# Side-chain changes in a minibinder against RelB

The target is the bacterial addiction module antitoxin RelB.

Target sequence: MGQKGKLNIKYHPKVKSEDIPRLSSNIAVRIENAIRNRLMVNPIKYGFYLRGTLSGYRKLRVGDWRIIYRIVDKEIRIIAIGNRKDVYKFANIRK

Starting binder sequence: DDLLDDLDDVLDLILLQLDSDDGDDDAENMKRSYRQSHEMFREFGEKILRYLRERRNSNPDSSRRLRRIRRRGRRLYRRFIRKYRRKGVIQ

Computed backbone of the complex, before any changes:
């Protein structure tokens, strides 16, 4: 595992307590792979900036699913993981 | 189709913005909220134009999906206008 340039991942408590448990095993594996292989590699390149009430946050797309996060210093702070139809509402409540 | 997904995402964010409490008791906050929402609709329009320019093929499924997206956008735009007309920001 490369150490230079590695970013820390922090999860909002409800990501662990609510969002991840709602994922099927198959989707959870895909989300984990996206975090490892895209988000941790280059969170600016692979994510899209959000506007409106979620300004300052970004999304990473995994099929119909989204990872909503922000970058603070060298930390990737994941605030929500969910289906695109629901995830923006979850993120907006938690921000 | 990534581009159509992006359009849906913009509309989902617009809905979230319209549902937010934007400081009804402060005229400057209301004007700021109006401008933010208007910018998001401008982004939506720009993305539609980009999609129409960049698509190589028009197929029935994509065409139907785009029509549904545009219809949803019109409904949200009418809601946006009603909200800010009610607040006295626009005529």

All structures here are predicted, and the binding outcomes are computed from them rather than measured.

## Round 1: binder Met40 to Glu

True or false: the Met40 to Glu variant is predicted to bind less tightly than the starting design.

Result: True, far less tightly. Met40, on helix 2, rests against target Arg51 and Gly52, whereas the variant has no reliable modelled placement. Glutamate could pair with arginine in principle, but apparently cannot replace methionine's nonpolar packing. The start remains the incumbent, the best design so far.

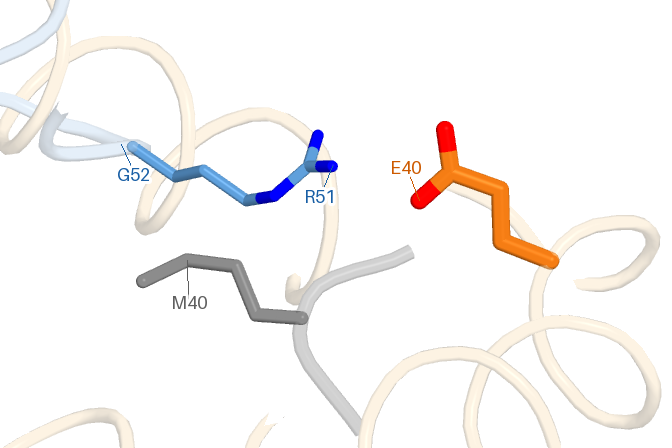
Met40 to Glu, overlaid on the earlier pose, with the old side chain gray, the new one orange, and target Arg51 and Gly52 blue. Throughout, dashed lines are the polar contacts of just the one model drawn; a bond that most other predictions lack is treated as absent in the text.

## Round 2: binder Glu43 to His

How does predicted binding with Glu43 to His compare with the incumbent's?

Result: It is about the same. Glu43, on helix 2, forms a salt bridge, a pairing of opposite charges, with target Arg51. Histidine lies against that arginine instead, so packing may compensate for the lost bridge. Glu43 stays.

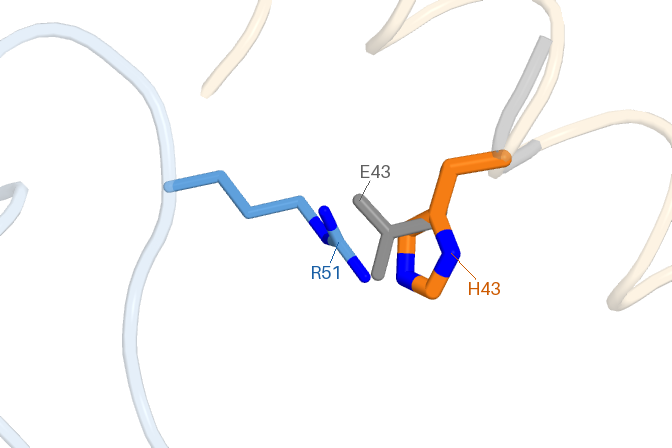
Glu43 to His beside target Arg51.

## Round 3: binder Met40 to Arg

Is the Met40 to Arg variant expected to bind more tightly than the incumbent?

Result: No, far less tightly. Methionine's fit against target Arg51 and Gly52 gives way to an uncertain complex. With both charges faring badly, this spot probably needs a nonpolar side chain. Met40 stays.

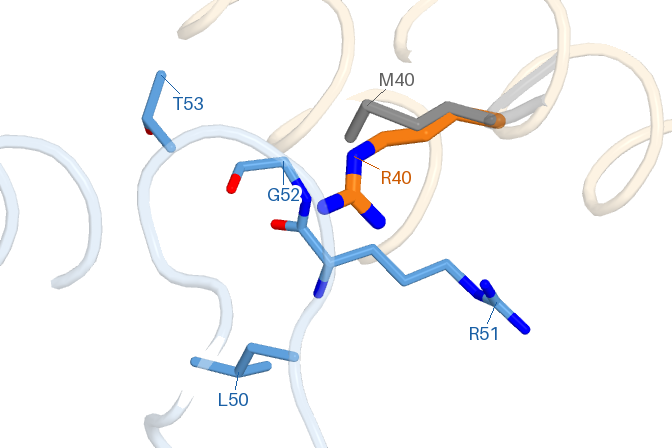
Met40 to Arg, overlaid on the earlier pose, near target Leu50, Arg51, Gly52 and Thr53.

## Round 4: binder Glu43 to Asp

Should we worry that Glu43 to Asp might wreck binding?

Result: No, it is predicted to enhance it. Aspartate keeps the salt bridge to target Arg51 and also nestles against it, while binder Leu16 loses contact with target Leu54. The shorter acid may help by combining charge pairing with packing. This variant becomes the incumbent.

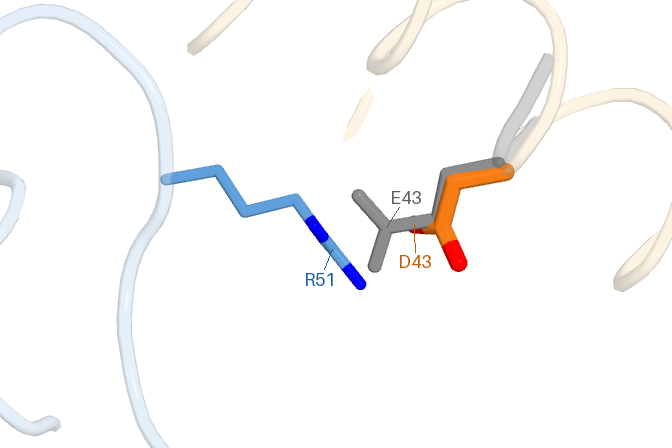
Glu43 to Asp beside target Arg51.

## Round 5: binder Gln17 to Asp

True or false: Gln17 to Asp weakens predicted binding relative to the incumbent.

Result: True, greatly. Gln17, on helix 1, touches target Gly52 and hydrogen-bonds to the backbone of target Thr53. The variant cannot be placed with confidence. Aspartate is shorter and lacks glutamine's hydrogen-bond donor, either of which could matter. Gln17 stays.

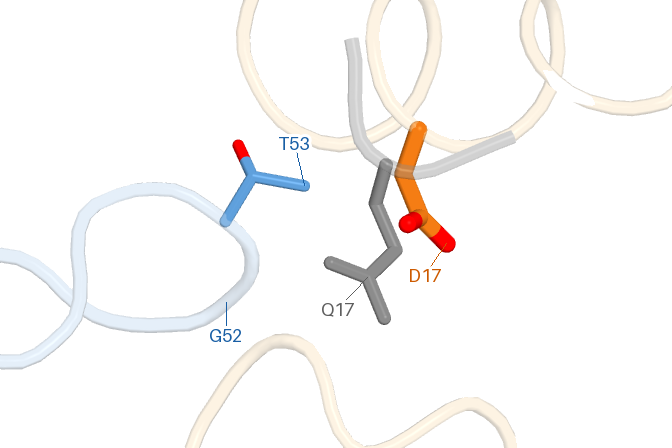
Gln17 to Asp near target Gly52 and Thr53.

## Round 6: binder Arg65 to Trp

How is the Arg65 to Trp variant expected to bind compared with the incumbent?

Result: More weakly. Arg65, on helix 3, sits near the similarly positive target Arg84, while tryptophan makes no consistent target contact. Removing a repulsion would ordinarily help, so the contacts do not explain this outcome. Arg65 stays.

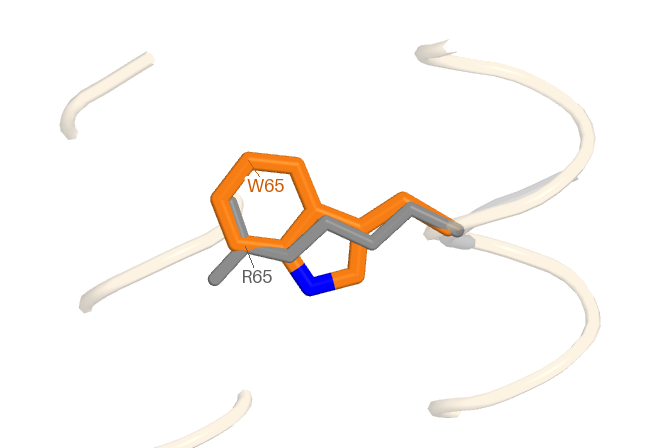
Arg65 to Trp, with the old binder overlaid on the new pose and no target residue close enough to draw.

## Round 7: binder Leu16 to Arg

Does Leu16 to Arg give tighter modelled binding than the incumbent?

Result: No, much weaker. Leu16, on helix 1, tucks against Tyr88, Lys89 and Asn92 of a target helix. Arginine yields no dependable arrangement, plausibly because it disrupts that fit and brings positive charge near target Lys89. Leu16 stays.

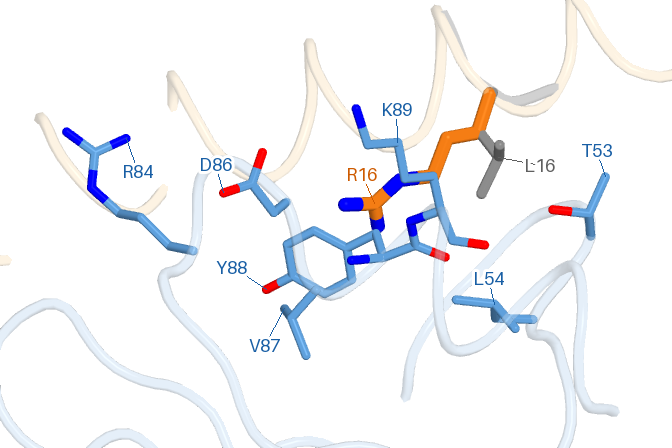
Leu16 to Arg, overlaid on the earlier pose, among target residues including Leu54, Tyr88 and Lys89.

## Round 8: binder Met40 to Glu, alongside Asp43

With binder Asp43 now in place, is Met40 to Glu a threat to binding?

Result: Yes, binding is predicted to worsen sharply. The incumbent's methionine still meets target Arg51 and Gly52, and glutamate again leaves the complex uncertain. The neighbouring mutation does not seem to make that packing dispensable. Met40 stays.

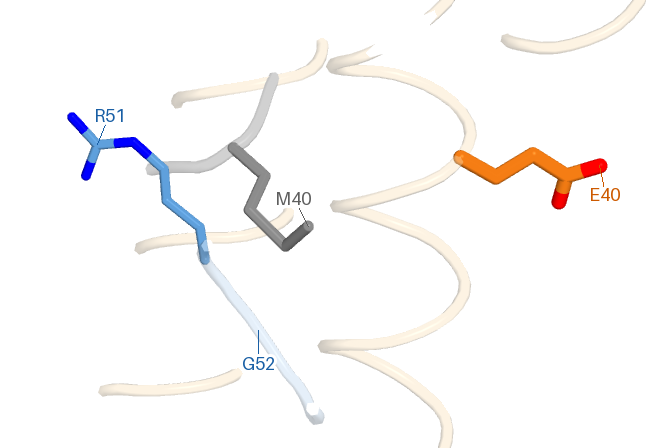
Met40 to Glu, overlaid on the earlier pose, beside target Arg51 and Gly52.

## Round 9: binder Asp2 to Leu

True or false: the Asp2 to Leu variant is computed to bind less tightly than the incumbent.

Result: True, by a wide margin. Asp2, at the start of helix 1, lies against target Arg61 and forms a salt bridge with it. No convincing bound structure emerges with leucine, perhaps because it offers arginine no polar partner. Asp2 stays.

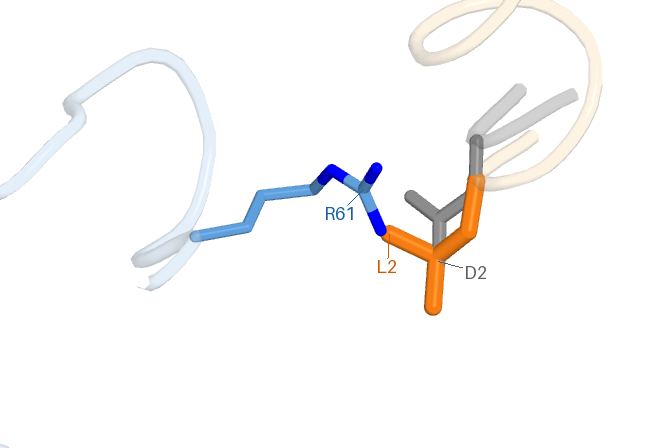
Asp2 to Leu near target Arg61.

## Round 10: binder Asp5 to Val

How does Asp5 to Val change the incumbent's predicted binding?

Result: It weakens it severely. Asp5, on helix 1, touches and charge-pairs with target Arg84, though it also lies near the negative target Asp64. With valine, the binder's position is unresolved. The salt bridge seems to outweigh the nearby repulsion. Asp5 stays.

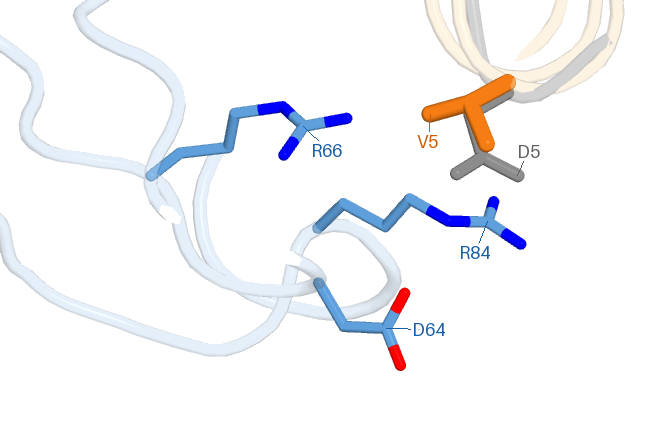
Asp5 to Val, overlaid on the earlier pose, near target Asp64, Arg66 and Arg84.

## Round 11: binder Asp9 to Gln

Is the Asp9 to Gln variant predicted to bind more tightly than the incumbent?

Result: No, far less tightly. Asp9, on helix 1, bridges to Lys59 and Arg66 in the target's strands, and both hydrogen-bonds to and rests against target Tyr88. The variant finds no trustworthy placement. Glutamine can hydrogen-bond but is neutral and longer, suggesting that charge, compactness or both matter. Asp9 stays.

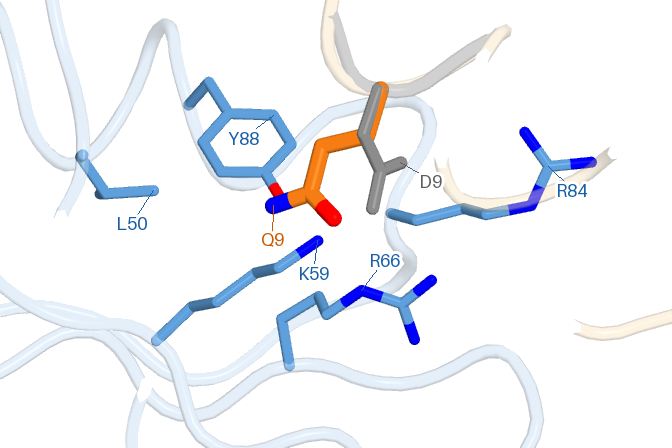
Asp9 to Gln, overlaid on the earlier pose, among target residues including Lys59, Arg66 and Tyr88.

## Round 12: binder Leu16 to Gln

Is there reason to fear that Leu16 to Gln harms binding?

Result: Yes, predicted binding is much worse. Leucine's packing against target Tyr88, Lys89 and Asn92 gives way to a poorly defined complex. Since neutral glutamine suffers as arginine does, lost hydrophobic contact is a likelier cause than charge alone. Leu16 stays.

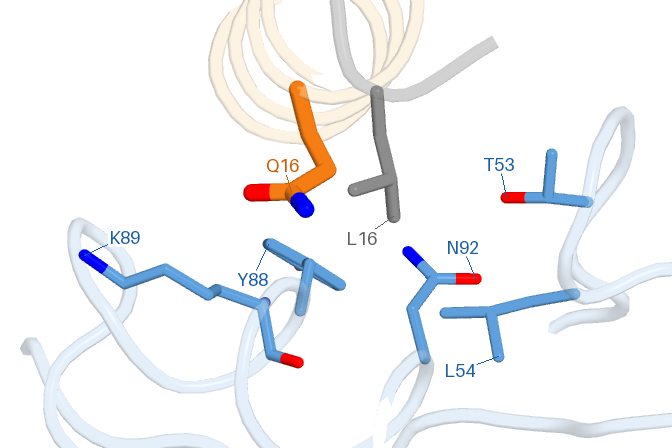
Leu16 to Gln near target residues including Tyr88, Lys89 and Asn92.

## Round 13: binder Asp8 to Glu

True or false: the Asp8 to Glu variant is expected to bind less tightly than the incumbent.

Result: False; predicted binding is tighter. Both acids form a salt bridge from helix 1 to target Arg84. Glutamate's extra reach may improve the geometry, though the contacts themselves show no difference. This variant, carrying Glu8 and Asp43, becomes the incumbent.

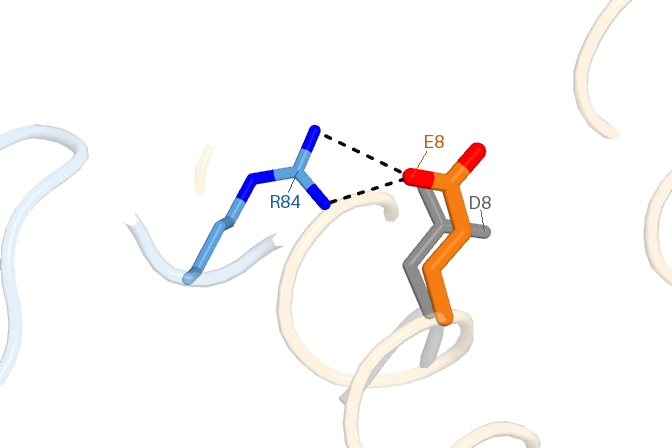
Asp8 to Glu beside target Arg84.

## Round 14: binder Asp12 to Glu

How does the Asp12 to Glu variant compare with the incumbent in modelled binding?

Result: They are roughly equal. Asp12, on helix 1, only grazes target Arg84, while glutamate leans against target Tyr88. An added contact need not bring a net gain. Asp12 stays.

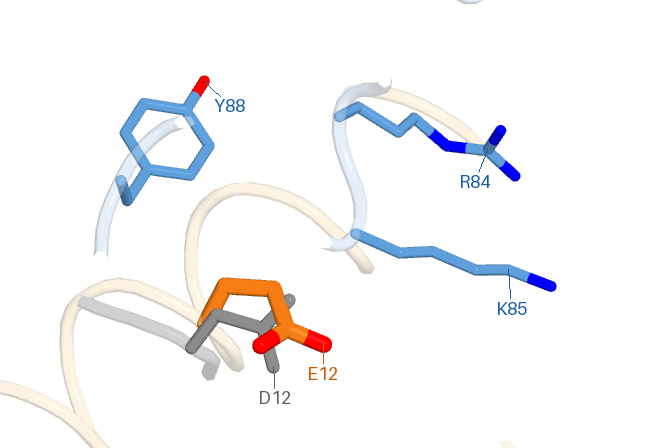
Asp12 to Glu near target Arg84, Lys85 and Tyr88.

## Round 15: binder Asp2 to Thr

Does Asp2 to Thr tighten predicted binding relative to the incumbent?

Result: No, it loosens it. Threonine loses aspartate's salt bridge and hardly reaches target Arg61, although binder Asp43 gains packing against target Arg51 in this comparison. Together with the leucine variant, this suggests that negative charge matters here. Asp2 stays.

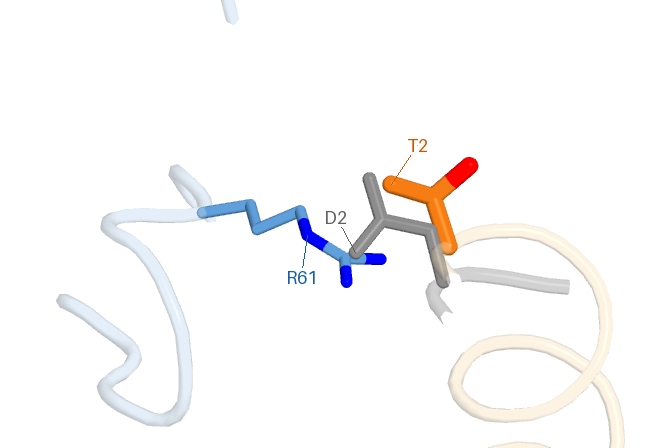
Asp2 to Thr near target Arg61.

## Round 16: binder Ser20 to Lys

Should we be concerned that Ser20 to Lys might spoil binding?

Result: No, binding is expected to improve. Ser20, in a binder loop, just brushes target Thr53. Lysine settles against it, while binder Gln17 loses its packing with target Gly52. The benefit may come from lysine's long hydrocarbon stem, since no new salt bridge appears. Lys20 joins Glu8 and Asp43 in the incumbent.

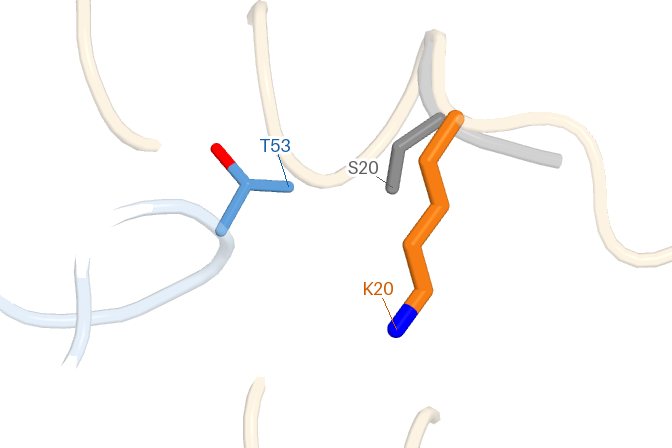
Ser20 to Lys beside target Thr53.

## Round 17: binder Glu8 to Asp

True or false: the Glu8 to Asp variant is predicted to bind less tightly than the incumbent.

Result: True. The salt bridge to target Arg84 persists, so the contacts alone do not explain the drop. The reversal agrees with round 13 and suggests that the longer acid fits better. Glu8 stays.

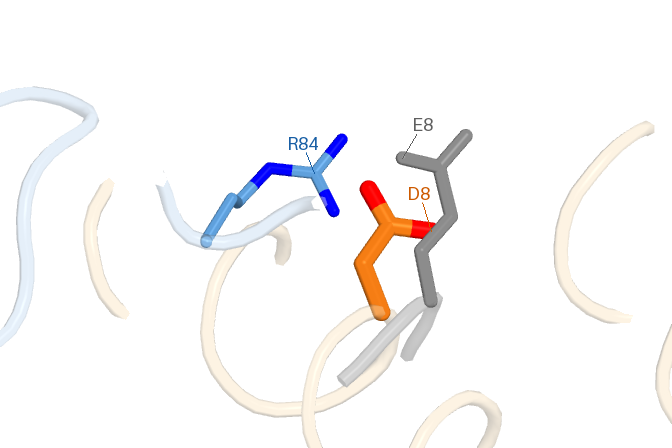
Glu8 to Asp beside target Arg84.

## The overall best design

The best design combines Asp8 to Glu, Ser20 to Lys and Glu43 to Asp. Its predicted binding is far better than the start's, and its interface is modelled with confidence.

Final sequence: DDLLDDLEDVLDLILLQLDKDDGDDDAENMKRSYRQSHEMFRDFGEKILRYLRERRNSNPDSSRRLRRIRRRGRRLYRRFIRKYRRKGVIQ

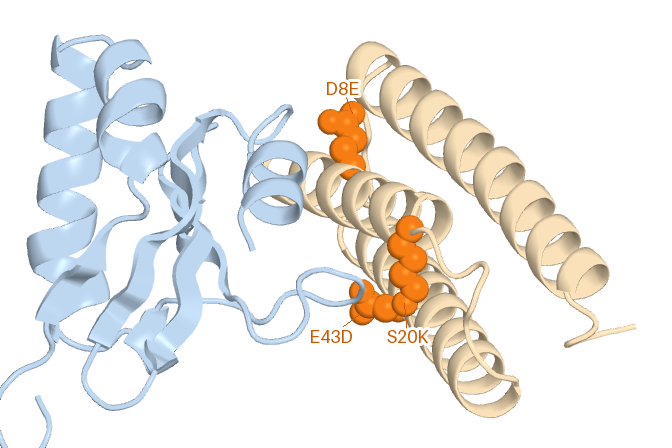
The whole final complex, with the target pale blue, the binder pale orange, and side chains that differ from the start as orange spheres.

## What this target wants from a binder

The predictions favor an acidic helix 1 facing the target's positive residues. Binder Asp5 and Glu8 pair with target Arg84, Asp6 with target Lys59 and Arg61, and Asp9 with target Lys59 and Arg66. Binder Asp2 is also preferred, although its bridge to target Arg61 is not among the final contacts. The favored acid length depends on the site: glutamate at binder position 8, but aspartate at 43, facing target Arg51.

They also favor nonpolar packing, with binder Leu16 against target Tyr88, Lys89 and Asn92, and binder Met40 against target Arg51 and Gly52. Binder Leu13 meets target Tyr88 too, but like Asp6 it is untested. At target Thr53, the preferred partners are binder Gln17, for a backbone hydrogen bond, and Lys20, for packing.

On the binder, the predictions argue against neutral replacements at positions 2, 5 and 9, charged or polar ones at 16, charged ones at 40, aspartate at 17 and tryptophan at 65.